The target is an immunity protein from Pseudomonas, or possibly one domain of it, and the binder is a 117-residue nanobody. Every structure and binding effect described here is a computed prediction, and nothing has been measured.

Target sequence: MEAFECVSRSKSSTAKLEQAVRQENLRDLLSVLAIGLAFPSIDTLFGRYRFEVIARGELWRTYEELFREGVLAEGNAAVAIPGPNWEIPEFMIDKRYEE

Starting nanobody: QVQLQESGGGLVQPGGSLRLSCAASGSISSNNVRGWYRQAPGKQREPVAISWDDGSSGYAEPVKGRFTISRDNAQNKVYLQMNSLKPEDTAVYYCWLLDYDLMYYSWGQGTQVTVSS

Here is the predicted structure of the unmutated complex.
Amino acid sequence: MEAFECVSRSKSSTAKLEQAVRQENLRDLLSVLAIGLAFPSIDTLFGRYRFEVIARGELWRTYEELFREGVLAEGNAAVAIPGPNWEIPEFMIDKRYEE
Amino acid sequence: QVQLQESGGGLVQPGGSLRLSCAASGSISSNNVRGWYRQAPGKQREPVAISWDDGSSGYAEPVKGRFTISRDNAQNKVYLQMNSLKPEDTAVYYCWLLDYDLMYYSWGQGTQVTVSS
Repeated sequence: MEAFECVSRSKSSTAKLEQAVRQENLRDLLSVLAIGLAFPSIDTLFGRYRFEVIARGELWRTYEELFREGVLAEGNAAVAIPGPNWEIPEFMIDKRYEE
Repeated sequence: QVQLQESGGGLVQPGGSLRLSCAASGSISSNNVRGWYRQAPGKQREPVAISWDDGSSGYAEPVKGRFTISRDNAQNKVYLQMNSLKPEDTAVYYCWLLDYDLMYYSWGQGTQVTVSS
């Protein structure tokens, strides 16, 4: 039993991350978040700030599509690494969250 | 904003070793991913190694067992130790940063690694 080891690395969101979850293209955002966060953490962020994509089944479906399309590849410890088809998403090329 | 600068590239014989370093200037949130990509002439950029903020690492299959990524968070540096180098490792190596608290992505200008007799 791992009563005290259940995700002690829960990370608080920032205003920029919250804004991105609320507004960015789902595929683009997932291709970035999945490299840094395991899916349960991603699911929590979307449950908090953009629940409709979970309610429609879009979050998990999109996540699976990114692996199938080679945008993401399996990494260690349930986080992804960029796959051979990974590209910097437009909101980062545009530096949308740089002040 | 974070600027990244690679160093440590060069010419080495097959079987040799190099250690790449990536210095970051600026503030990085604790929620970040650091890594290395490479691009050989006429080929697509490909991932090499990833270091997650929890201390875990991931590697592309061609370099597993030969390359090791490590961090020095106090100095804002990431390293790539490359052992048993092969001619097919010849590429420009770029270090890479994702700060997912600030939704910020950066990469460096690259350092050339050439493995040749």

Residues are numbered sequentially along each chain, without an antibody numbering scheme. In the starting model, the binder's CDR3 lies against the target's helices: L98 meets target V32 and M92, Y100 meets target L33 and G36, and M103 sits among target K16, L17, A20, F91 and Y97. Its CDR2 faces the target loop carrying N76, V79 and I81, while its framework touches target P82, W86 and I88. Each design is made from, and compared with, the best design so far, and all replacements are in the binder.

## Design 1: D101F

Problem: What happens when D101F puts an aromatic ring in place of a CDR3 aspartate?

Solution: It is predicted to be tolerated, with no real gain, and is not kept. The aspartate only grazes target K16, whereas phenylalanine reaches target V7, S13, T14 and L17. Losses elsewhere may offset this, including binder Y100's hydrogen bond to the target G36 backbone.

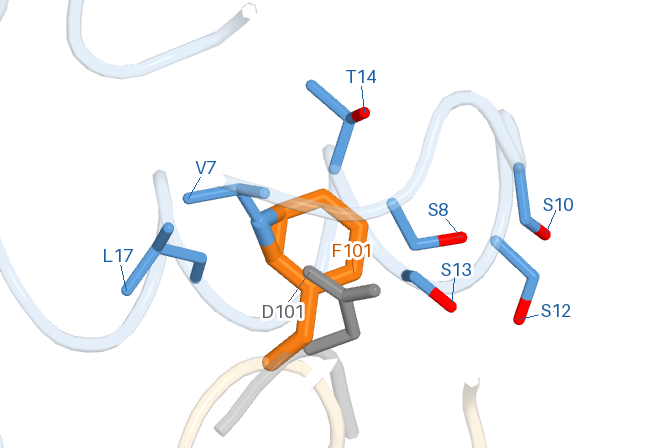
D101F, with the old side chain in gray, the new one in orange, and target residues including V7, S13, T14 and L17 in blue. Here and below, any dashes link polar atoms that lie close in one sampled model; only those that persist from model to model count as bonds in the text.

## Design 2: L98V/Y100T

Problem: How does CDR3 respond to two smaller, branched side chains, L98V/Y100T?

Solution: The pair is predicted to be damaging and is dropped. The variant cannot be placed reliably on the target. Shortening both residues plausibly weakens their hold on target V32, L33, G36 and M92, though their effects cannot be separated here.

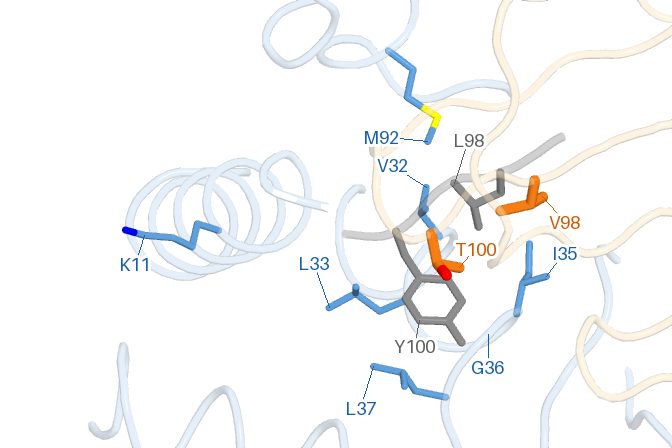
L98V/Y100T, with target V32, L33, I35, G36 and M92.

## Design 3: G58N/D101W

Problem: What comes of G58N/D101W, an amide in CDR2 together with a large ring in CDR3?

Solution: This combination is also predicted to be damaging and is discarded. The original residues only brush target N76 and K16, respectively, and the variant's binding position is too uncertain to show which replacement is responsible.

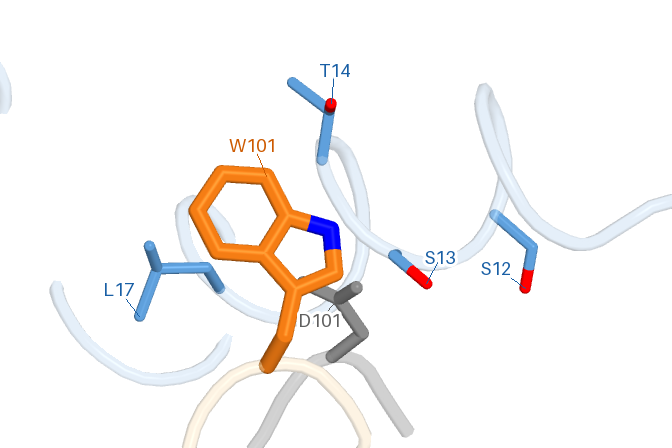
D101W, with target S12, S13, T14 and L17.

## Design 4: G58Y

Problem: How does G58Y, a tyrosine in place of the CDR2 glycine, fare?

Solution: G58Y is predicted to be advantageous and gives the best design so far. Glycine hardly reaches target N76, but tyrosine rests against target G75, N76 and I81. A flat ring suits the exposed backbone of a glycine and the hydrocarbon of an isoleucine. That added surface apparently outweighs the loss of binder Y100's hydrogen bond to target G36.

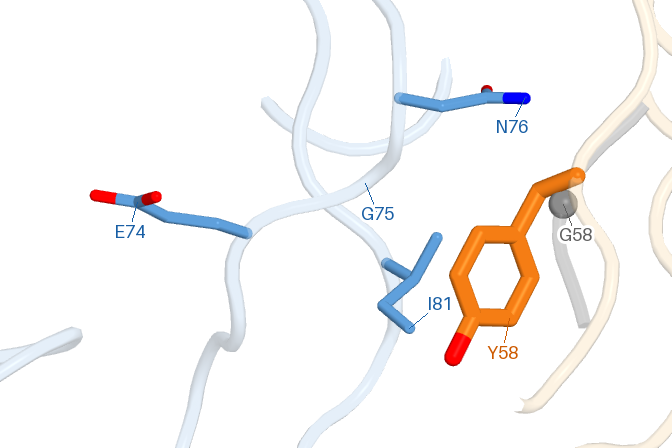
G58Y, with target G75, N76 and I81.

## Design 5: Y100T

Problem: What does Y100T do on its own in CDR3?

Solution: It is predicted to be damaging, so tyrosine stays. In the current model, the ring lies against target G36 and L37. Threonine makes only glancing contact with target L17, V32, L33 and G36, and is probably too short to cover this helical surface.

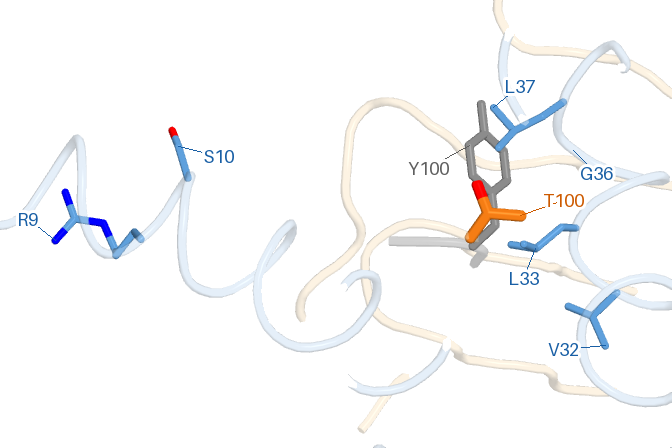
Y100T, with target V32, L33, G36 and L37.

## Design 6: S56N/W96T

Problem: What is the effect of S56N in CDR2 combined with W96T in CDR3?

Solution: The pair is predicted to be advantageous, and both replacements carry forward. Position 56 has no consistent target contact before or after. Tryptophan by now only skims target I35, and threonine makes no lasting contact. The contacts do not explain the gain, and neither replacement can be credited alone.

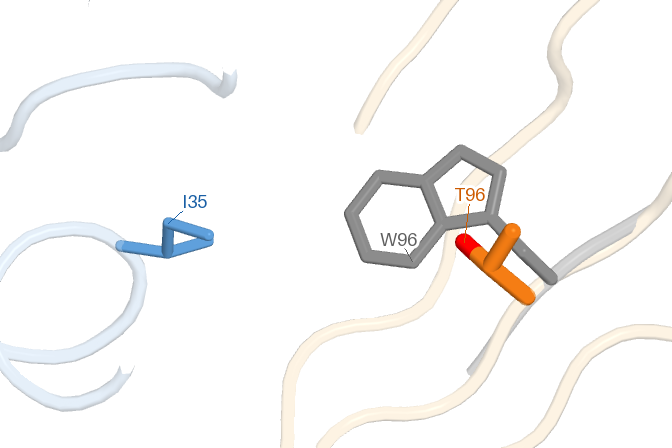
W96T, with target I35.

## Design 7: Y105M

Problem: What follows when Y105M exchanges a CDR3 ring for a flexible chain?

Solution: The exchange is predicted to be damaging and is not kept. Tyrosine lies against target W86 and I88; methionine keeps W86 but meets target M92 instead of I88. Binder Y100 trades target L37 for V32 and L33, gaining a hydrogen bond, yet the design still falls behind. A broad, rigid ring may fit this hydrophobic patch better.

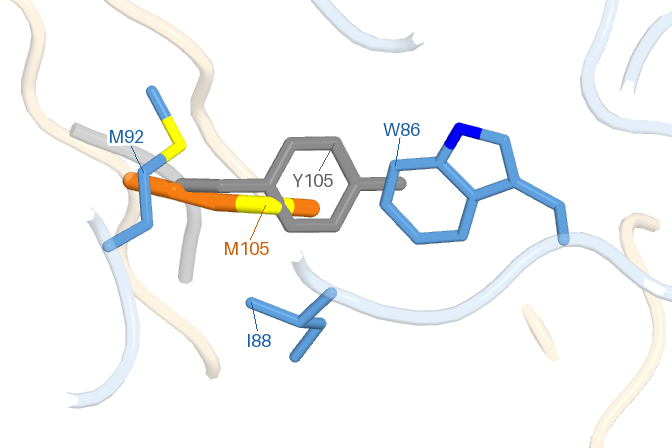
Y105M, with target W86, I88 and M92.

## Design 8: Y100P

Problem: How does CDR3 take a proline, Y100P?

Solution: Y100P is predicted to be severely damaging and is rejected. No dependable binding arrangement emerges. Proline removes the ring that covers target G36 and L37, as threonine does, and may also force the loop into an unsuitable shape.

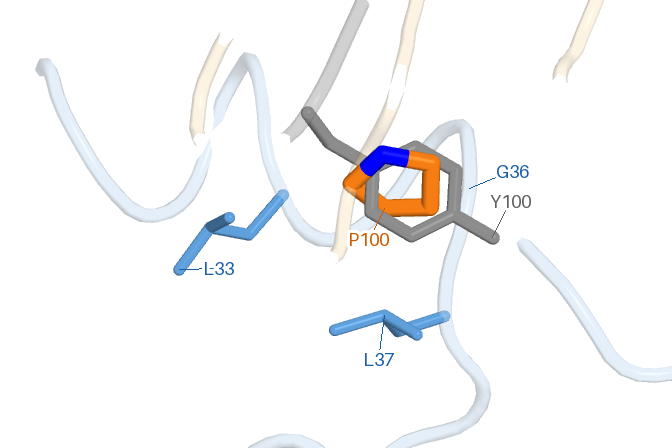
Y100P, with target L33, G36 and L37.

## Design 9: N31Y/Y100E

Problem: What happens with N31Y/Y100E, which adds a ring to CDR1 and a charge to CDR3?

Solution: Together they are predicted to be severely damaging, and neither is kept. The binder's placement becomes uncertain. Glutamate seems a poor substitute for a ring beside target G36 and L37, but the change to N31, which only grazes target C6, could also contribute.

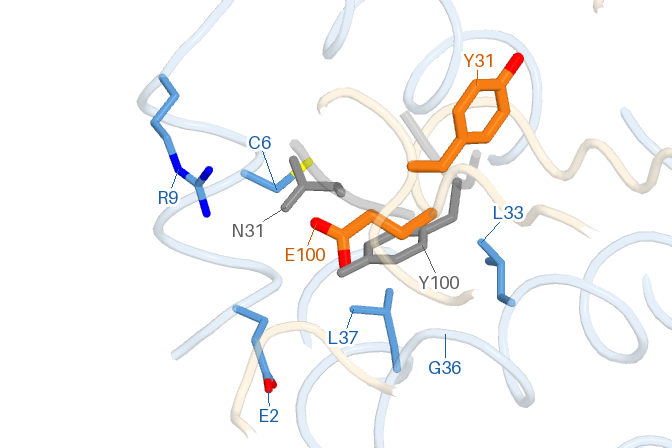
N31Y/Y100E laid onto the earlier design's pose, with target C6, L33, G36 and L37.

## Design 10: M103G

Problem: What does removing a CDR3 side chain through M103G do?

Solution: The removal is predicted to be damaging, so methionine remains. It nestles among target K16, L17, A20, F91, M92 and Y97, whereas glycine only brushes target I88, M92 and I93. The binder shifts, gaining some framework and CDR2 contacts while its L98 loses target V32 and I35. Methionine likely anchors the loop in this largely hydrophobic pocket.

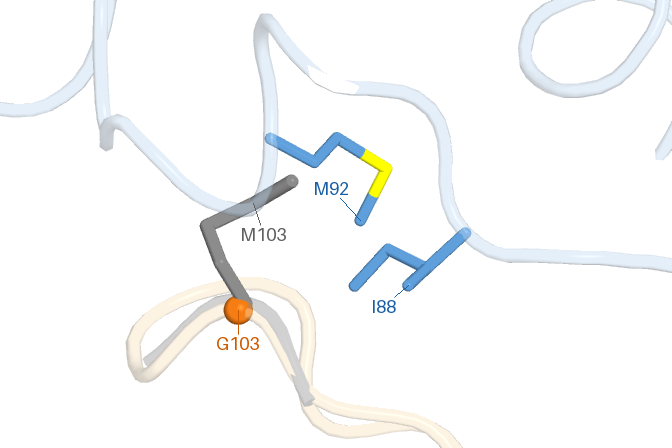
M103G, with the old binder laid onto the new pose beside target I88 and M92.

## Design 11: Y104M

Problem: How does methionine fare at the next CDR3 position, in Y104M?

Solution: It is predicted to be tolerated, leaving the best design so far unchanged. Both side chains lean against target E98, which suggests that this contact does not need an aromatic ring.

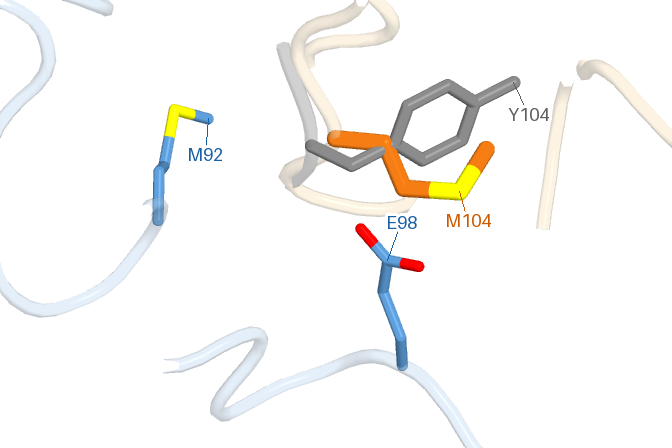
Y104M, with target M92 and E98.

## Design 12: S57A/L98I

Problem: What do two conservative replacements, S57A in CDR2 and L98I in CDR3, do together?

Solution: They are predicted to be advantageous, and both are kept. Alanine preserves serine's hydrogen bond to target N76, which uses the binder's backbone. Isoleucine retains leucine's contact with target I35 but gives up V32. Binder Y100 leaves target L37 for V32 and L33 and hydrogen-bonds to the V32 backbone, while binder Y104 loses target E98. The repacking may help, but similar Y100 contacts accompany the damaging Y105M, and neither replacement is tested alone.

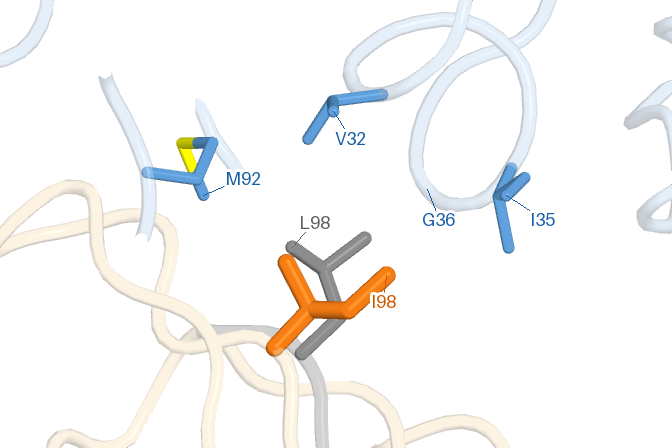
L98I, with target V32, I35, G36 and M92.

## Design 13: L102E

Problem: What is the result of L102E, which puts a negative charge in CDR3?

Solution: L102E is predicted to be advantageous and joins the best design so far. Leucine simply rests against target K16. Glutamate keeps that contact and adds a salt bridge to the lysine's positive tip, the likely source of the gain.

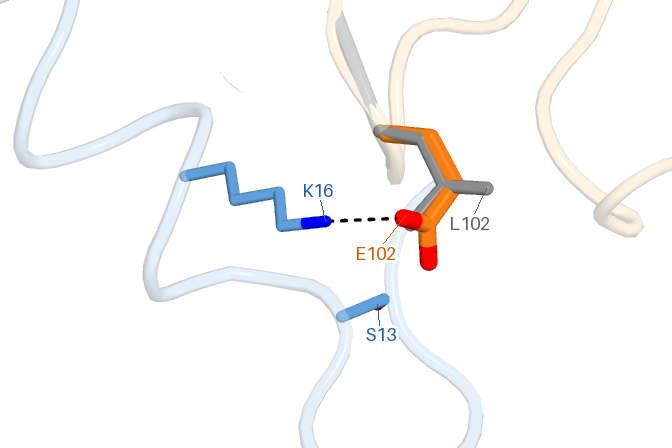
L102E, with target S13 and K16.

## Design 14: N31F

Problem: How does N31F, an aromatic replacement in CDR1, behave alone?

Solution: It is predicted to be severely damaging and is dropped. Asparagine has no persistent target contact, yet with phenylalanine the binder has no reliable placement. Lost contacts cannot explain this. A bulky ring may crowd the interface or disturb CDR1, which would also fit the result for N31Y/Y100E.

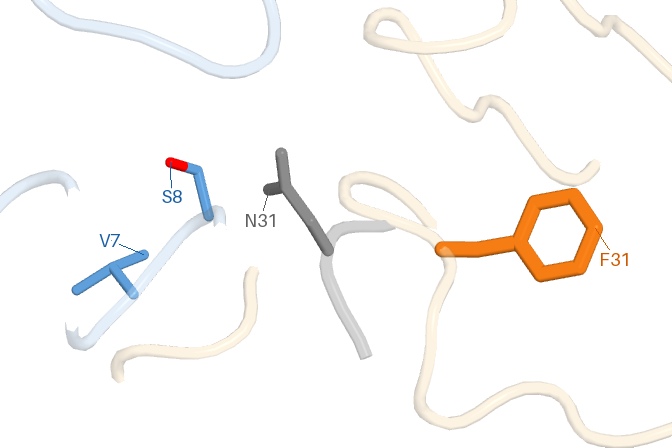
N31F laid onto the earlier design's pose, with target V7 and S8.

## Design 15: Y58T

Problem: What happens when Y58T puts a small polar residue at this CDR2 position?

Solution: The replacement is predicted to be severely damaging, and tyrosine is retained. The ring covers target G75 and I81, while threonine scarcely reaches target N76 and I81. As with the original glycine, a small residue appears to leave this loop poorly covered.

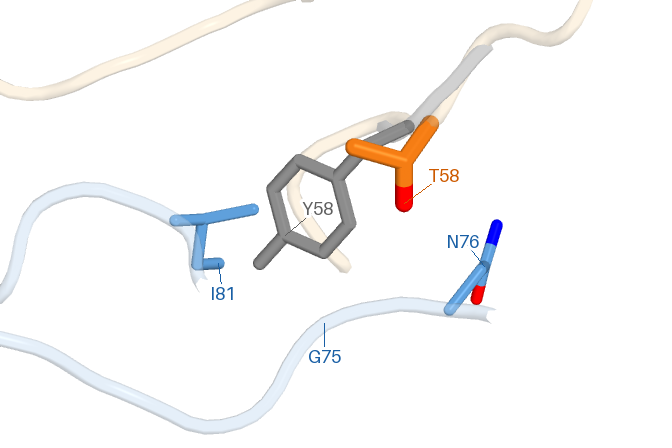
Y58T, with target G75, N76 and I81.

## Design 16: Y100T/Y104Q

Problem: How does CDR3 fare with two tyrosines exchanged for polar residues, Y100T/Y104Q?

Solution: This design is predicted to be severely damaging and is set aside. Its position on the target is unresolved. Y100 had lain along target V32, L33 and G36, hydrogen-bonding to the V32 and G36 backbones, whereas Y104 only brushed target M92. Y100T is the likelier cause, given its earlier result alone, but Y104Q may add to the loss.

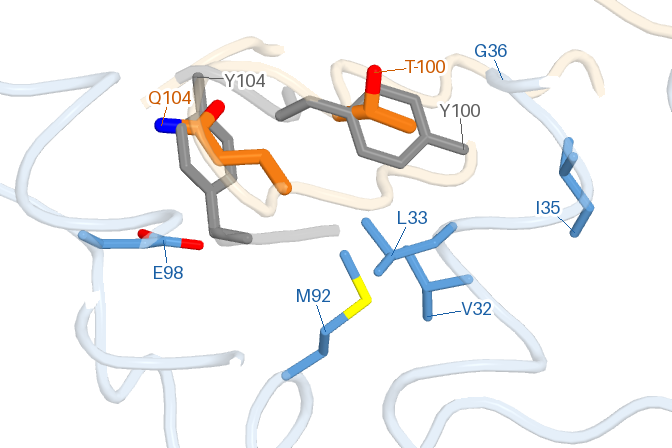
Y100T/Y104Q, with target V32, L33, G36, M92 and E98.

## Design 17: N31S

Problem: What does a small polar replacement in CDR1, N31S, do?

Solution: N31S is predicted to be tolerated, with no clear benefit, so asparagine stays. Serine just grazes target V7, where asparagine has no steady contact. This fits the idea that the position accepts small polar residues more readily than rings.

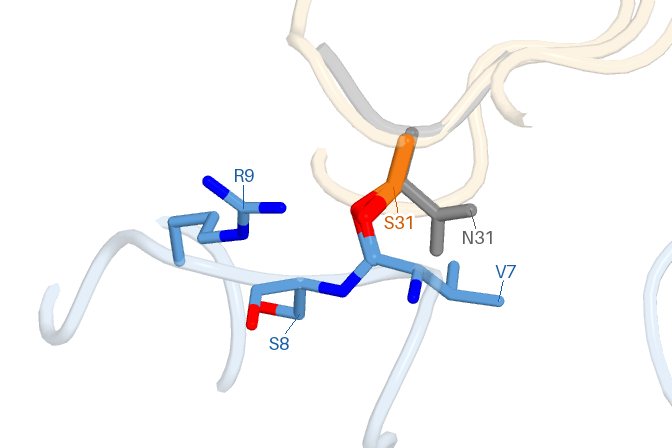
N31S, with target V7, S8 and R9.

## The best design

The best design overall is design 13, carrying S56N/S57A/G58Y/W96T/L98I/L102E. It is predicted to bind far better than the starting nanobody, and its interface is modelled with confidence.

Final sequence: QVQLQESGGGLVQPGGSLRLSCAASGSISSNNVRGWYRQAPGKQREPVAISWDDGNAYYAEPVKGRFTISRDNAQNKVYLQMNSLKPEDTAVYYCTLIDYDEMYYSWGQGTQVTVSS

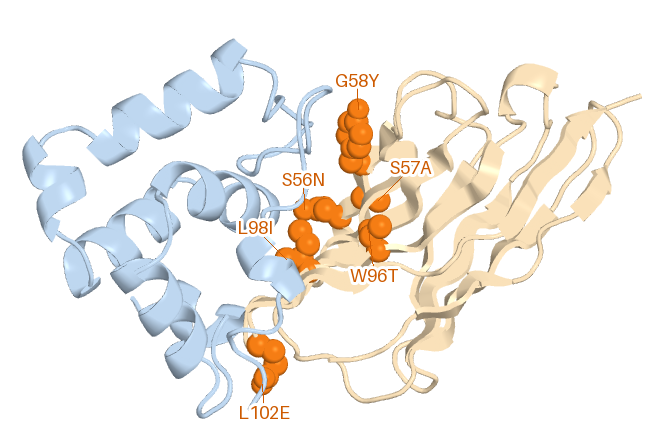
The whole final complex, with the target in pale blue, the binder in pale orange, and side chains that differ from the start as orange spheres.

## What this target wants

The predictions favor broad side chains on the target's hydrophobic patches. The binder's Y58 covers target G75 and I81, its Y100 lies along target V32, L33 and G36 with hydrogen bonds to the backbone, and its Y105 spans target W86, I88 and M92. Binder position 103 favors a long hydrophobic residue such as methionine for the pocket around target L17, A20 and F91, and position 102 favors glutamate opposite target K16. Binder Y37, I50, W52, I98 and W107 supply further modelled packing, though none is tested alone.

There is more latitude at binder positions 101 and 104, where phenylalanine and methionine, respectively, are predicted to be tolerated. The predictions argue against shrinking the binder's side chains at 58, 100 or 103, exchanging the ring at 105 for methionine, or putting a bulky aromatic at 31, where asparagine or serine suffices.